The target was a DUF393 domain-containing protein.

Target sequence: MTYLVIYDGNCNLCTNLVRLLEQLDRGRLFEYAPMQAQEVLSRYGITPQGCELGMILLDPAAPERRWQGSSAAEEIARLLPGGELFVKAYRALPGLKPTGDRFYEQIRDRRYEWFGRRADTYQSQYPTSKS

Starting minibinder: MMIIFLLLPRAIAAILSSGGNKRRFRREMRRAFDEVLRELFPDGDYTDEGRRFLEEMFEEIEEIFEKVLDEQ

Backbone model:
Amino acid sequence: MTYLVIYDGNCNLCTNLVRLLEQLDRGRLFEYAPMQAQEVLSRYGITPQGCELGMILLDPAAPERRWQGSSAAEEIARLLPGGELFVKAYRALPGLKPTGDRFYEQIRDRRYEWFGRRADTYQSQYPTSKS
Amino acid sequence: MMIIFLLLPRAIAAILSSGGNKRRFRREMRRAFDEVLRELFPDGDYTDEGRRFLEEMFEEIEEIFEKVLDEQ
Repeated sequence: MTYLVIYDGNCNLCTNLVRLLEQLDRGRLFEYAPMQAQEVLSRYGITPQGCELGMILLDPAAPERRWQGSSAAEEIARLLPGGELFVKAYRALPGLKPTGDRFYEQIRDRRYEWFGRRADTYQSQYPTSKS
Repeated sequence: MMIIFLLLPRAIAAILSSGGNKRRFRREMRRAFDEVLRELFPDGDYTDEGRRFLEEMFEEIEEIFEKVLDEQ
């Protein structure tokens, strides 16, 4: 029914994006866990090093269905109301998806340097309840 | 990347409302980008290098959408 978003809870940019997603979705489609929650990573066979490759979206009912990085952002957008149309346009416009993929990786690699680090780990209003 | 997906609906609205006018489109795109930045960083707490990168990203995205207008 719902998807799990695993985010960097100490990244200021990543946290701000998650907070905006929370406001849009209000817990209807997504629940959230910071990559700093080791019990969640262990539950899904995810290493902390693996999380450095980008945000992860997965289906807790079928956890082999997962997306990471730029593809996770695309799938999140596609799942939002009206998002299938926007993602179709994103993929169809010449150069837009390759540009987005490149920008994602550059931001990922410099996210703390460019946009700051939180001292505390952001805890979502819509946490995963799975154990 | 969520920044692009925050910007994309506003960019489409700008194309539709511009009536093919590139100057109006650029004005609406700048407004949309500024709105997205304010939502992400209400206190403006990014480094100068981070801000410059986001401006470069915006310019590349804007050019892609301007090509859509040229095809209208």

Every structure and outcome that follows was computed, and none was verified by measurement.

The first design changed G to I at position 44 and G to A at position 50, and its affinity was estimated to be lower than that of its parent, the starting binder. The loop isoleucine reached target N12, N16 and F115, while the alanine, in helix 3, settled against target W114 and F115. However, binder T47 and E49 lost hydrogen bonds to W114, so the added bulk may have disturbed a close fit.

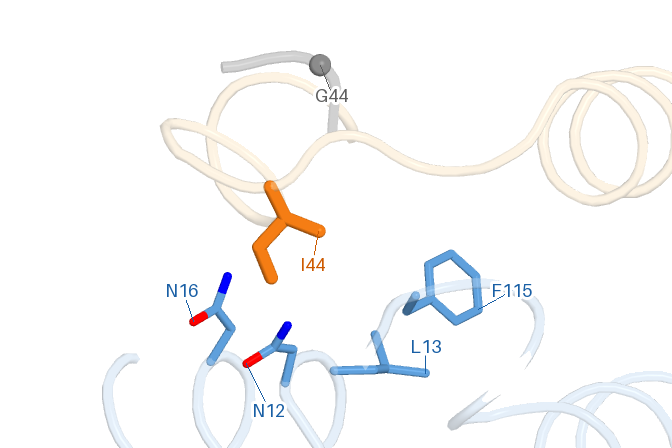
G to I at position 44, old binder laid onto the new pose, with the old residue gray, the new orange, and target N12, L13, N16 and F115 blue. Each close-up shows one of several predicted models, with close polar atoms joined by dashes; the description keeps to bonds found in a majority of the models.

F to Y at position 41 with F to R at position 65 deserved a look, because it sharply impaired predicted binding. The loop tyrosine kept target L13 and F115 and added a hydrogen bond to L13's backbone, while the arginine, in helix 3, let go of target L93. Polar groups may have been costly beside these hydrophobic surfaces.

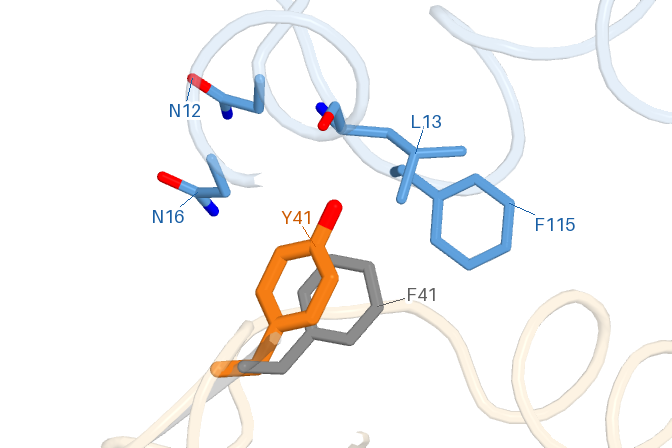
F to Y at position 41, beside target N12, L13, N16 and F115.

M to H at position 2 with F to A at position 53 made a binder predicted to be far superior to the parent. Near the N-terminus, methionine had lain against target L17, A73 and I76. Histidine instead met G100 and Y104, hydrogen bonding to G100's backbone, while binder M1 moved from Y104 to L17. The alanine, in helix 3, kept target W114 but gave up F103, Q106 and I107. Either mutation could have contributed, and both were carried forward.

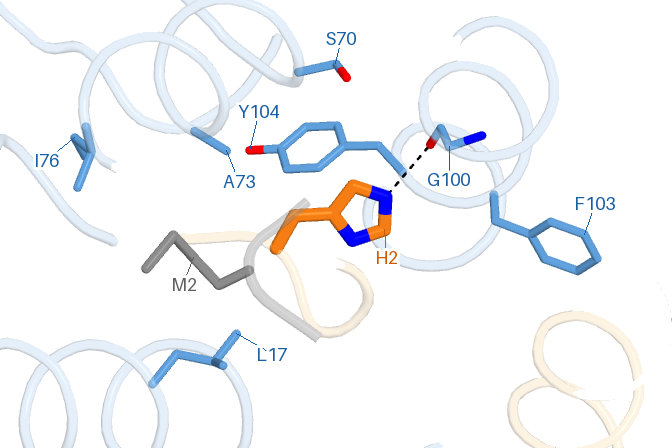
M to H at position 2, among target L17, A73, I76, G100 and Y104.

For D to E at position 45 with T to S at position 47, the prediction was little change in affinity. Either acid only grazed target N12 and F115. Serine, which shares threonine's hydroxyl, preserved this loop's side-chain and main-chain hydrogen bonds to the backbone of target W114. The parent stayed.

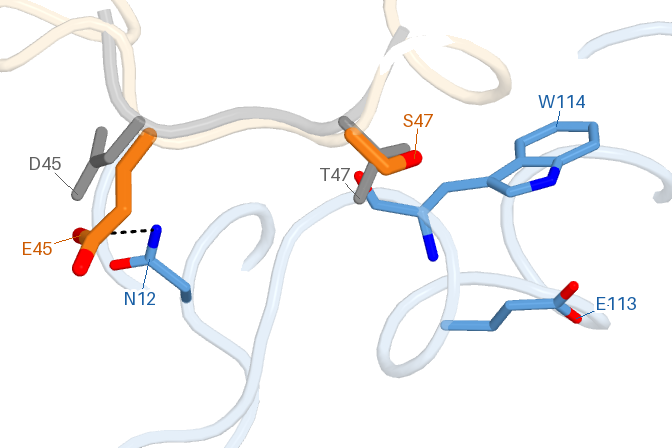
T to S at position 47 and D to E at position 45, near target N12, E113 and W114.

When L to Q at position 6 and L to I at position 54 were applied, modelled binding stayed about flat. In helix 1, glutamine loosened leucine's contact with target L20, apparently at little cost. In helix 3, isoleucine maintained the hydrophobic contact with target F115. Neither mutation was kept.

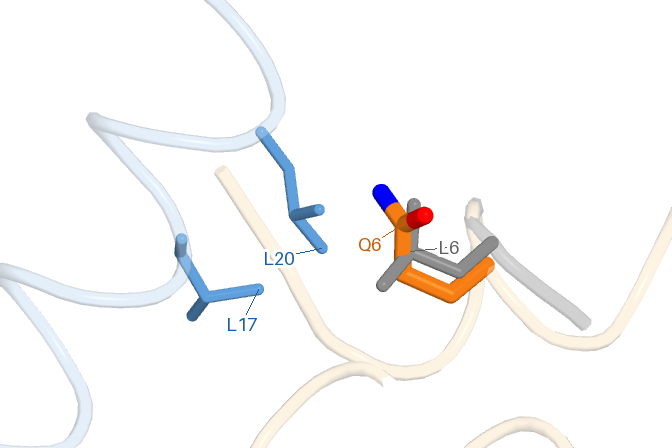
L to Q at position 6, beside target L17 and L20.

With Y to W at position 46 and G to D at position 50, affinity was estimated to be far below the parent's. The loop tyrosine had rested on target F115, and the glycine had skimmed W114 and F115. This design could not be placed reliably on the target, so crowding or an unwelcome charge beside those rings remained a guess.

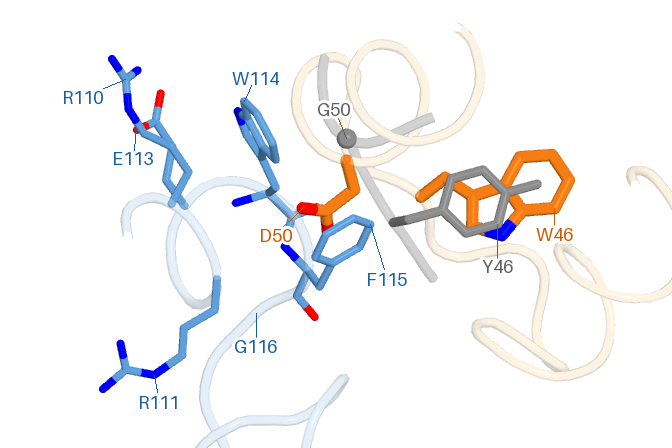
G to D at position 50 and Y to W at position 46, laid onto the parent's pose, near target E113, W114 and F115.

H to Y at position 2 with L to S at position 8 was notable for greatly weakening predicted binding. Tyrosine retained histidine's contacts, including the hydrogen bond to target G100, and added S70 and A73. Serine, in helix 1, kept target F86 but lost leucine's reach to Y90 and L96. Thinner hydrophobic packing was a plausible cause, although the bulkier tyrosine could not be excluded.

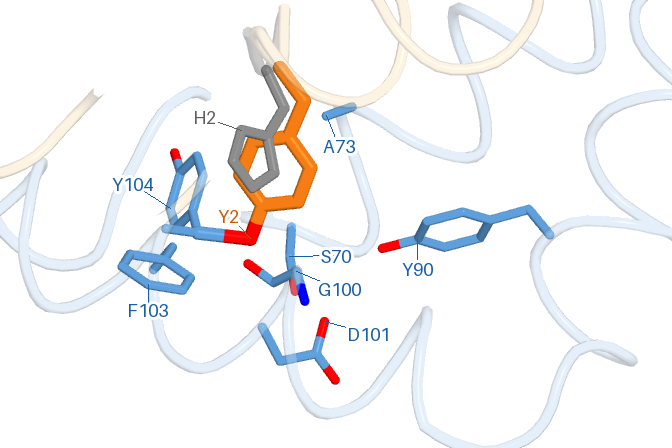
H to Y at position 2, among target S70, A73, G100 and Y104.

L to A at position 6 with D to N at position 45 left the binder on par with the parent in expected affinity. Alanine fell short of target L20, and asparagine, like aspartate, only brushed target N12 and F115. Both positions again looked peripheral, and the parent was retained.

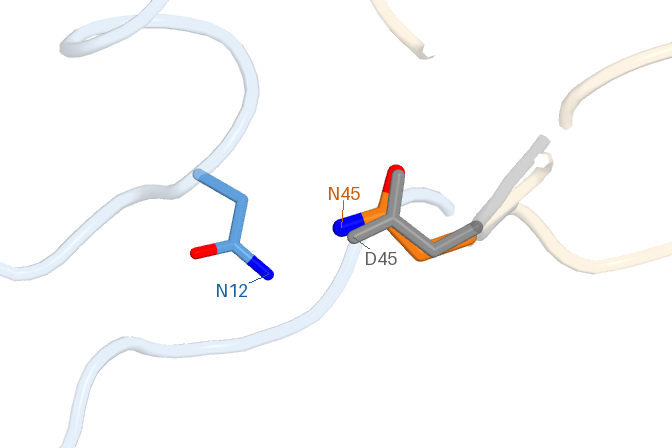
D to N at position 45, near target N12.

F to L at position 5 with E to V at position 56 was flagged for a predicted loss of affinity. The phenylalanine in helix 1 had spanned target A73, E74, A77, F86 and Y90, whereas leucine reached only E74 and Y90. Binder H2 also traded its hydrogen bond to target G100 for one to S70. Valine, in helix 3, met target F103 as glutamate had, making the missing ring the likelier explanation.

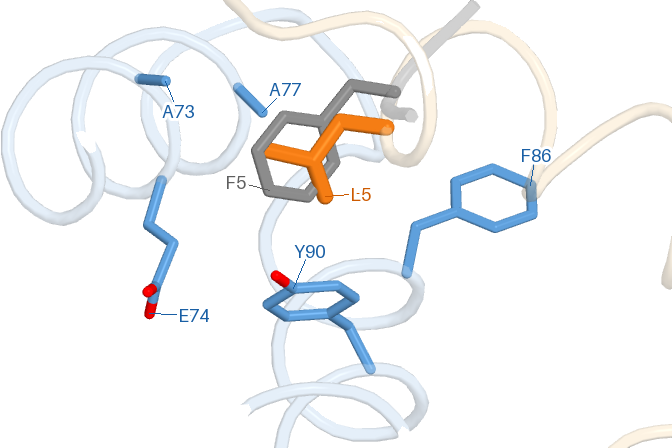
F to L at position 5, among target A73, E74, A77, F86 and Y90.

When H to M at position 2 and T to S at position 47 were applied, computed binding fell steeply. Methionine returned to target L17 and A73, abandoning Y104 and the hydrogen bond to G100. Serine again preserved the bonds to target W114. Since that serine had been tolerated earlier, the result pointed to histidine as an important part of the parent's advantage.

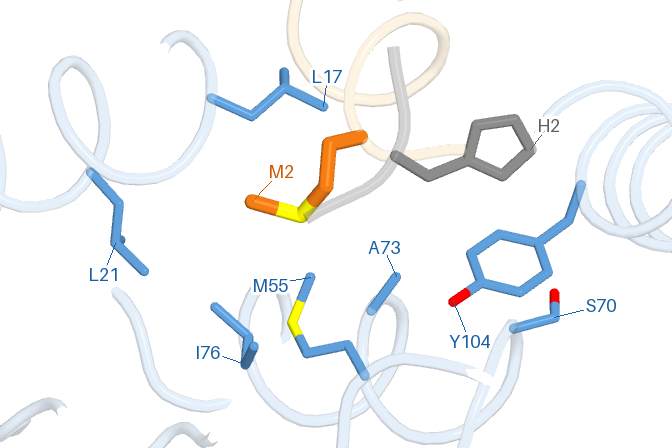
H to M at position 2, among target L17, A73, I76 and Y104.

The design with I to M at position 4 and D to N at position 45 had an estimated affinity close to the parent's. In helix 1, methionine kept isoleucine's contact with target Y90 and extended to L96, G100 and F103, while asparagine stayed at the margin. Other contacts shifted, including binder H2's packing against G100, which was lost. Gains and losses perhaps cancelled, and the parent stood.

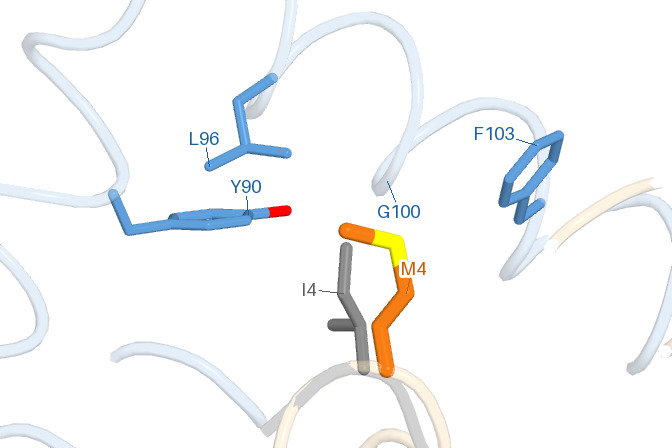
I to M at position 4, beside target Y90, L96, G100 and F103.

E to D at position 49 with F to L at position 65 was instructive because it hardly moved predicted binding. Aspartate left a negative charge near target E113, just as glutamate had. Further along helix 3, leucine stayed hydrophobic but only skimmed target L93, suggesting that phenylalanine's closer contact was dispensable. Neither was adopted.

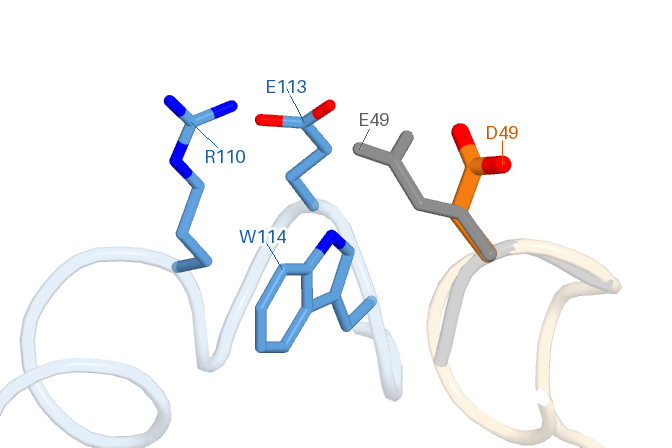
E to D at position 49, near target R110, E113 and W114.

L to P at position 40 with L to W at position 54 made the binder far inferior to the parent in modelled binding. At the end of helix 2, leucine had nestled among target L13, N16, L17 and L20, its backbone hydrogen bonded to N16. Proline lost all of this, possibly by distorting the helix. Tryptophan kept position 54 against target F115, though its bulk may also have mattered.

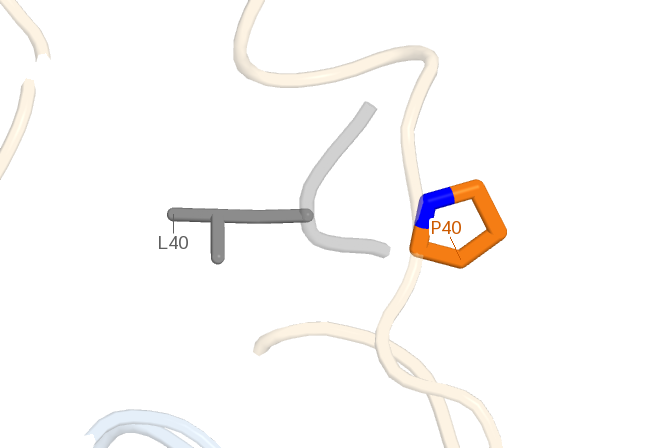
L to P at position 40, with the old binder laid onto the new pose.

For I to E at position 64 with V to Y at position 68, the prediction flagged lower affinity. Late in helix 3, tyrosine met target L93 more fully than valine had. Glutamate stayed against target G95 and L96, but put a charge where isoleucine had offered a nonpolar surface. That may have been costly, as may the contacts lost between binder I4 and target Y90 and between binder L8 and target L96.

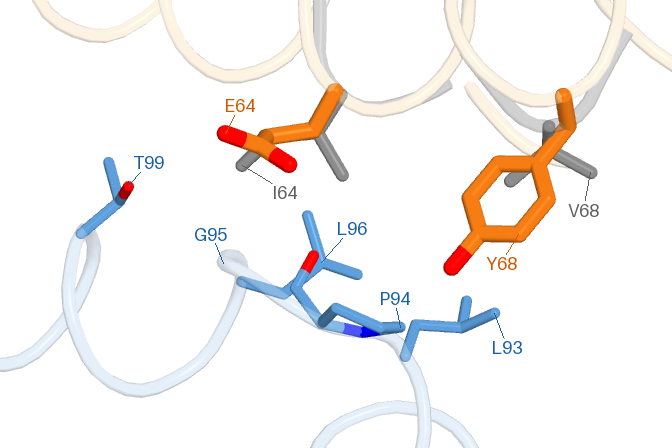
I to E at position 64 and V to Y at position 68, along target L93, G95 and L96.

With F to W at position 41 and T to N at position 47 applied, expected binding went down. Tryptophan still lay against target L13 and F115, but binder Y46 lost contact with F115. Asparagine kept the main-chain hydrogen bond to target W114 without reproducing the one from threonine's hydroxyl. Either mutation could have unsettled this loop.

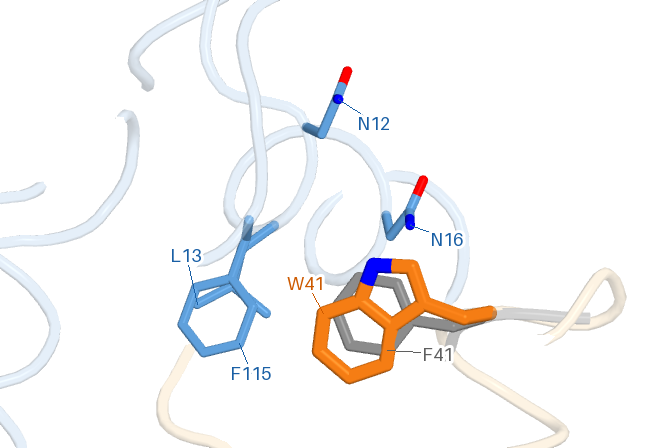
F to W at position 41, beside target N12, L13, N16 and F115.

After F to W at position 5 and P to K at position 9, affinity was estimated to be lower than the parent's. Despite its larger ring, tryptophan kept only target A77 and F86, losing A73, E74 and Y90. Lysine scarcely reached F86, where proline had rested. Helix 1 seemed to depend more on shape than on size.

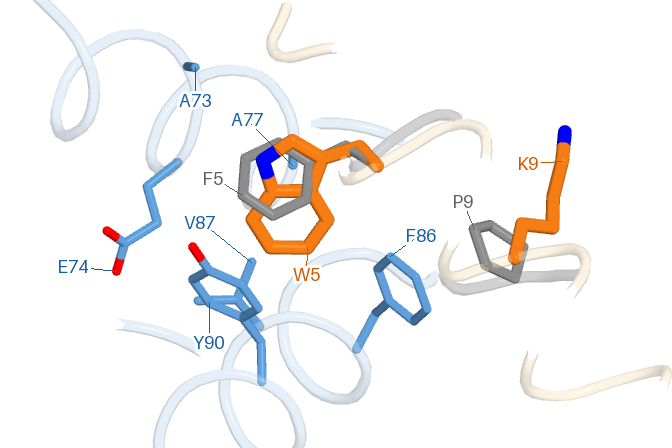
F to W at position 5 and P to K at position 9, near target A73, A77, F86 and Y90.

F to L at position 25 with L to V at position 40 deserved a look, because it improved predicted binding. Both lay in helix 2, where position 25 had no lasting target contact before or after. Valine preserved the backbone hydrogen bond to target N16 and the contact with L17, but shed leucine's other packing. The contacts did not explain the gain. Both mutations entered the parent.

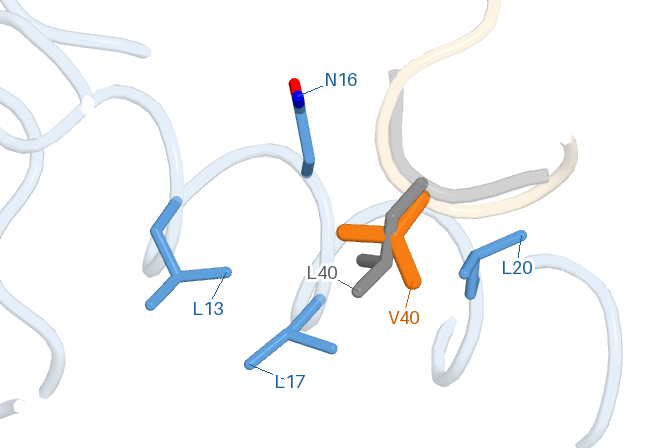
L to V at position 40, beside target L13, N16, L17 and L20.

E to W at position 39 with G to F at position 50 gave a binder predicted to be much inferior to that new parent. Tryptophan, in helix 2, leaned on target L20, which glutamate had only grazed, and phenylalanine engaged target F103, W114 and F115. Yet binder T47 lost its side-chain hydrogen bond to W114's backbone, and binder L54 shifted from F115 to F103. Filling the space beside glycine may again have displaced useful interactions.

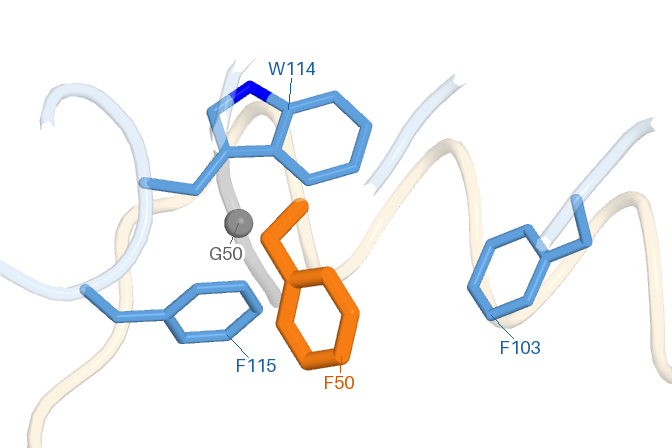
G to F at position 50, beside target F103, W114 and F115.

The best design overall combined M to H at position 2, F to L at position 25, L to V at position 40 and F to A at position 53. Its interface was modelled with confidence, and its predicted binding was far better than the starting binder's.

Final sequence: MHIIFLLLPRAIAAILSSGGNKRRLRREMRRAFDEVLREVFPDGDYTDEGRRALEEMFEEIEEIFEKVLDEQ

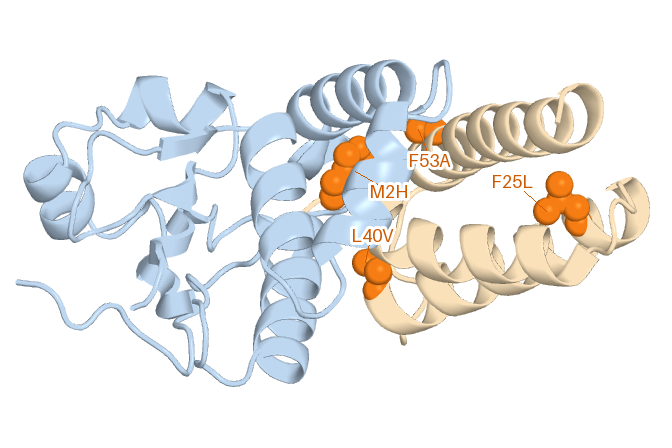
The whole final complex, with the target pale blue, the binder pale orange and the side chains that differ from the start as orange spheres.

Against this target, the predictions favored a broad hydrophobic interface positioned by hydrogen bonds. They preferred histidine at binder position 2, bonded to the backbone of target G100, and a nonpolar helix 1, with F5, L8 and P9 covering the patch around target F86 and Y90. Position 40 suited valine or leucine, with its backbone bonded to target N16. Around target W114 and F115, the favored arrangement was binder F41 and Y46, a small hydroxyl side chain at 47, glycine at 50 and an aliphatic residue at 54. Along helix 3, binder M57, I61 and I64 covered target F103 and L96, and binder E60 formed a salt bridge with target R102, though of these only position 64 was varied.

Positions 4, 6, 45 and 49 tolerated the substitutions tried. Because mutations came in pairs, individual blame remained an inference, but the predictions argued against replacing glycine at 50 or phenylalanine at 5 and 41, and against proline at 40, serine at 8, or charge at 9, 64 and 65. They also disfavored added bulk that won new contacts at the expense of the hydrogen bonding to target W114.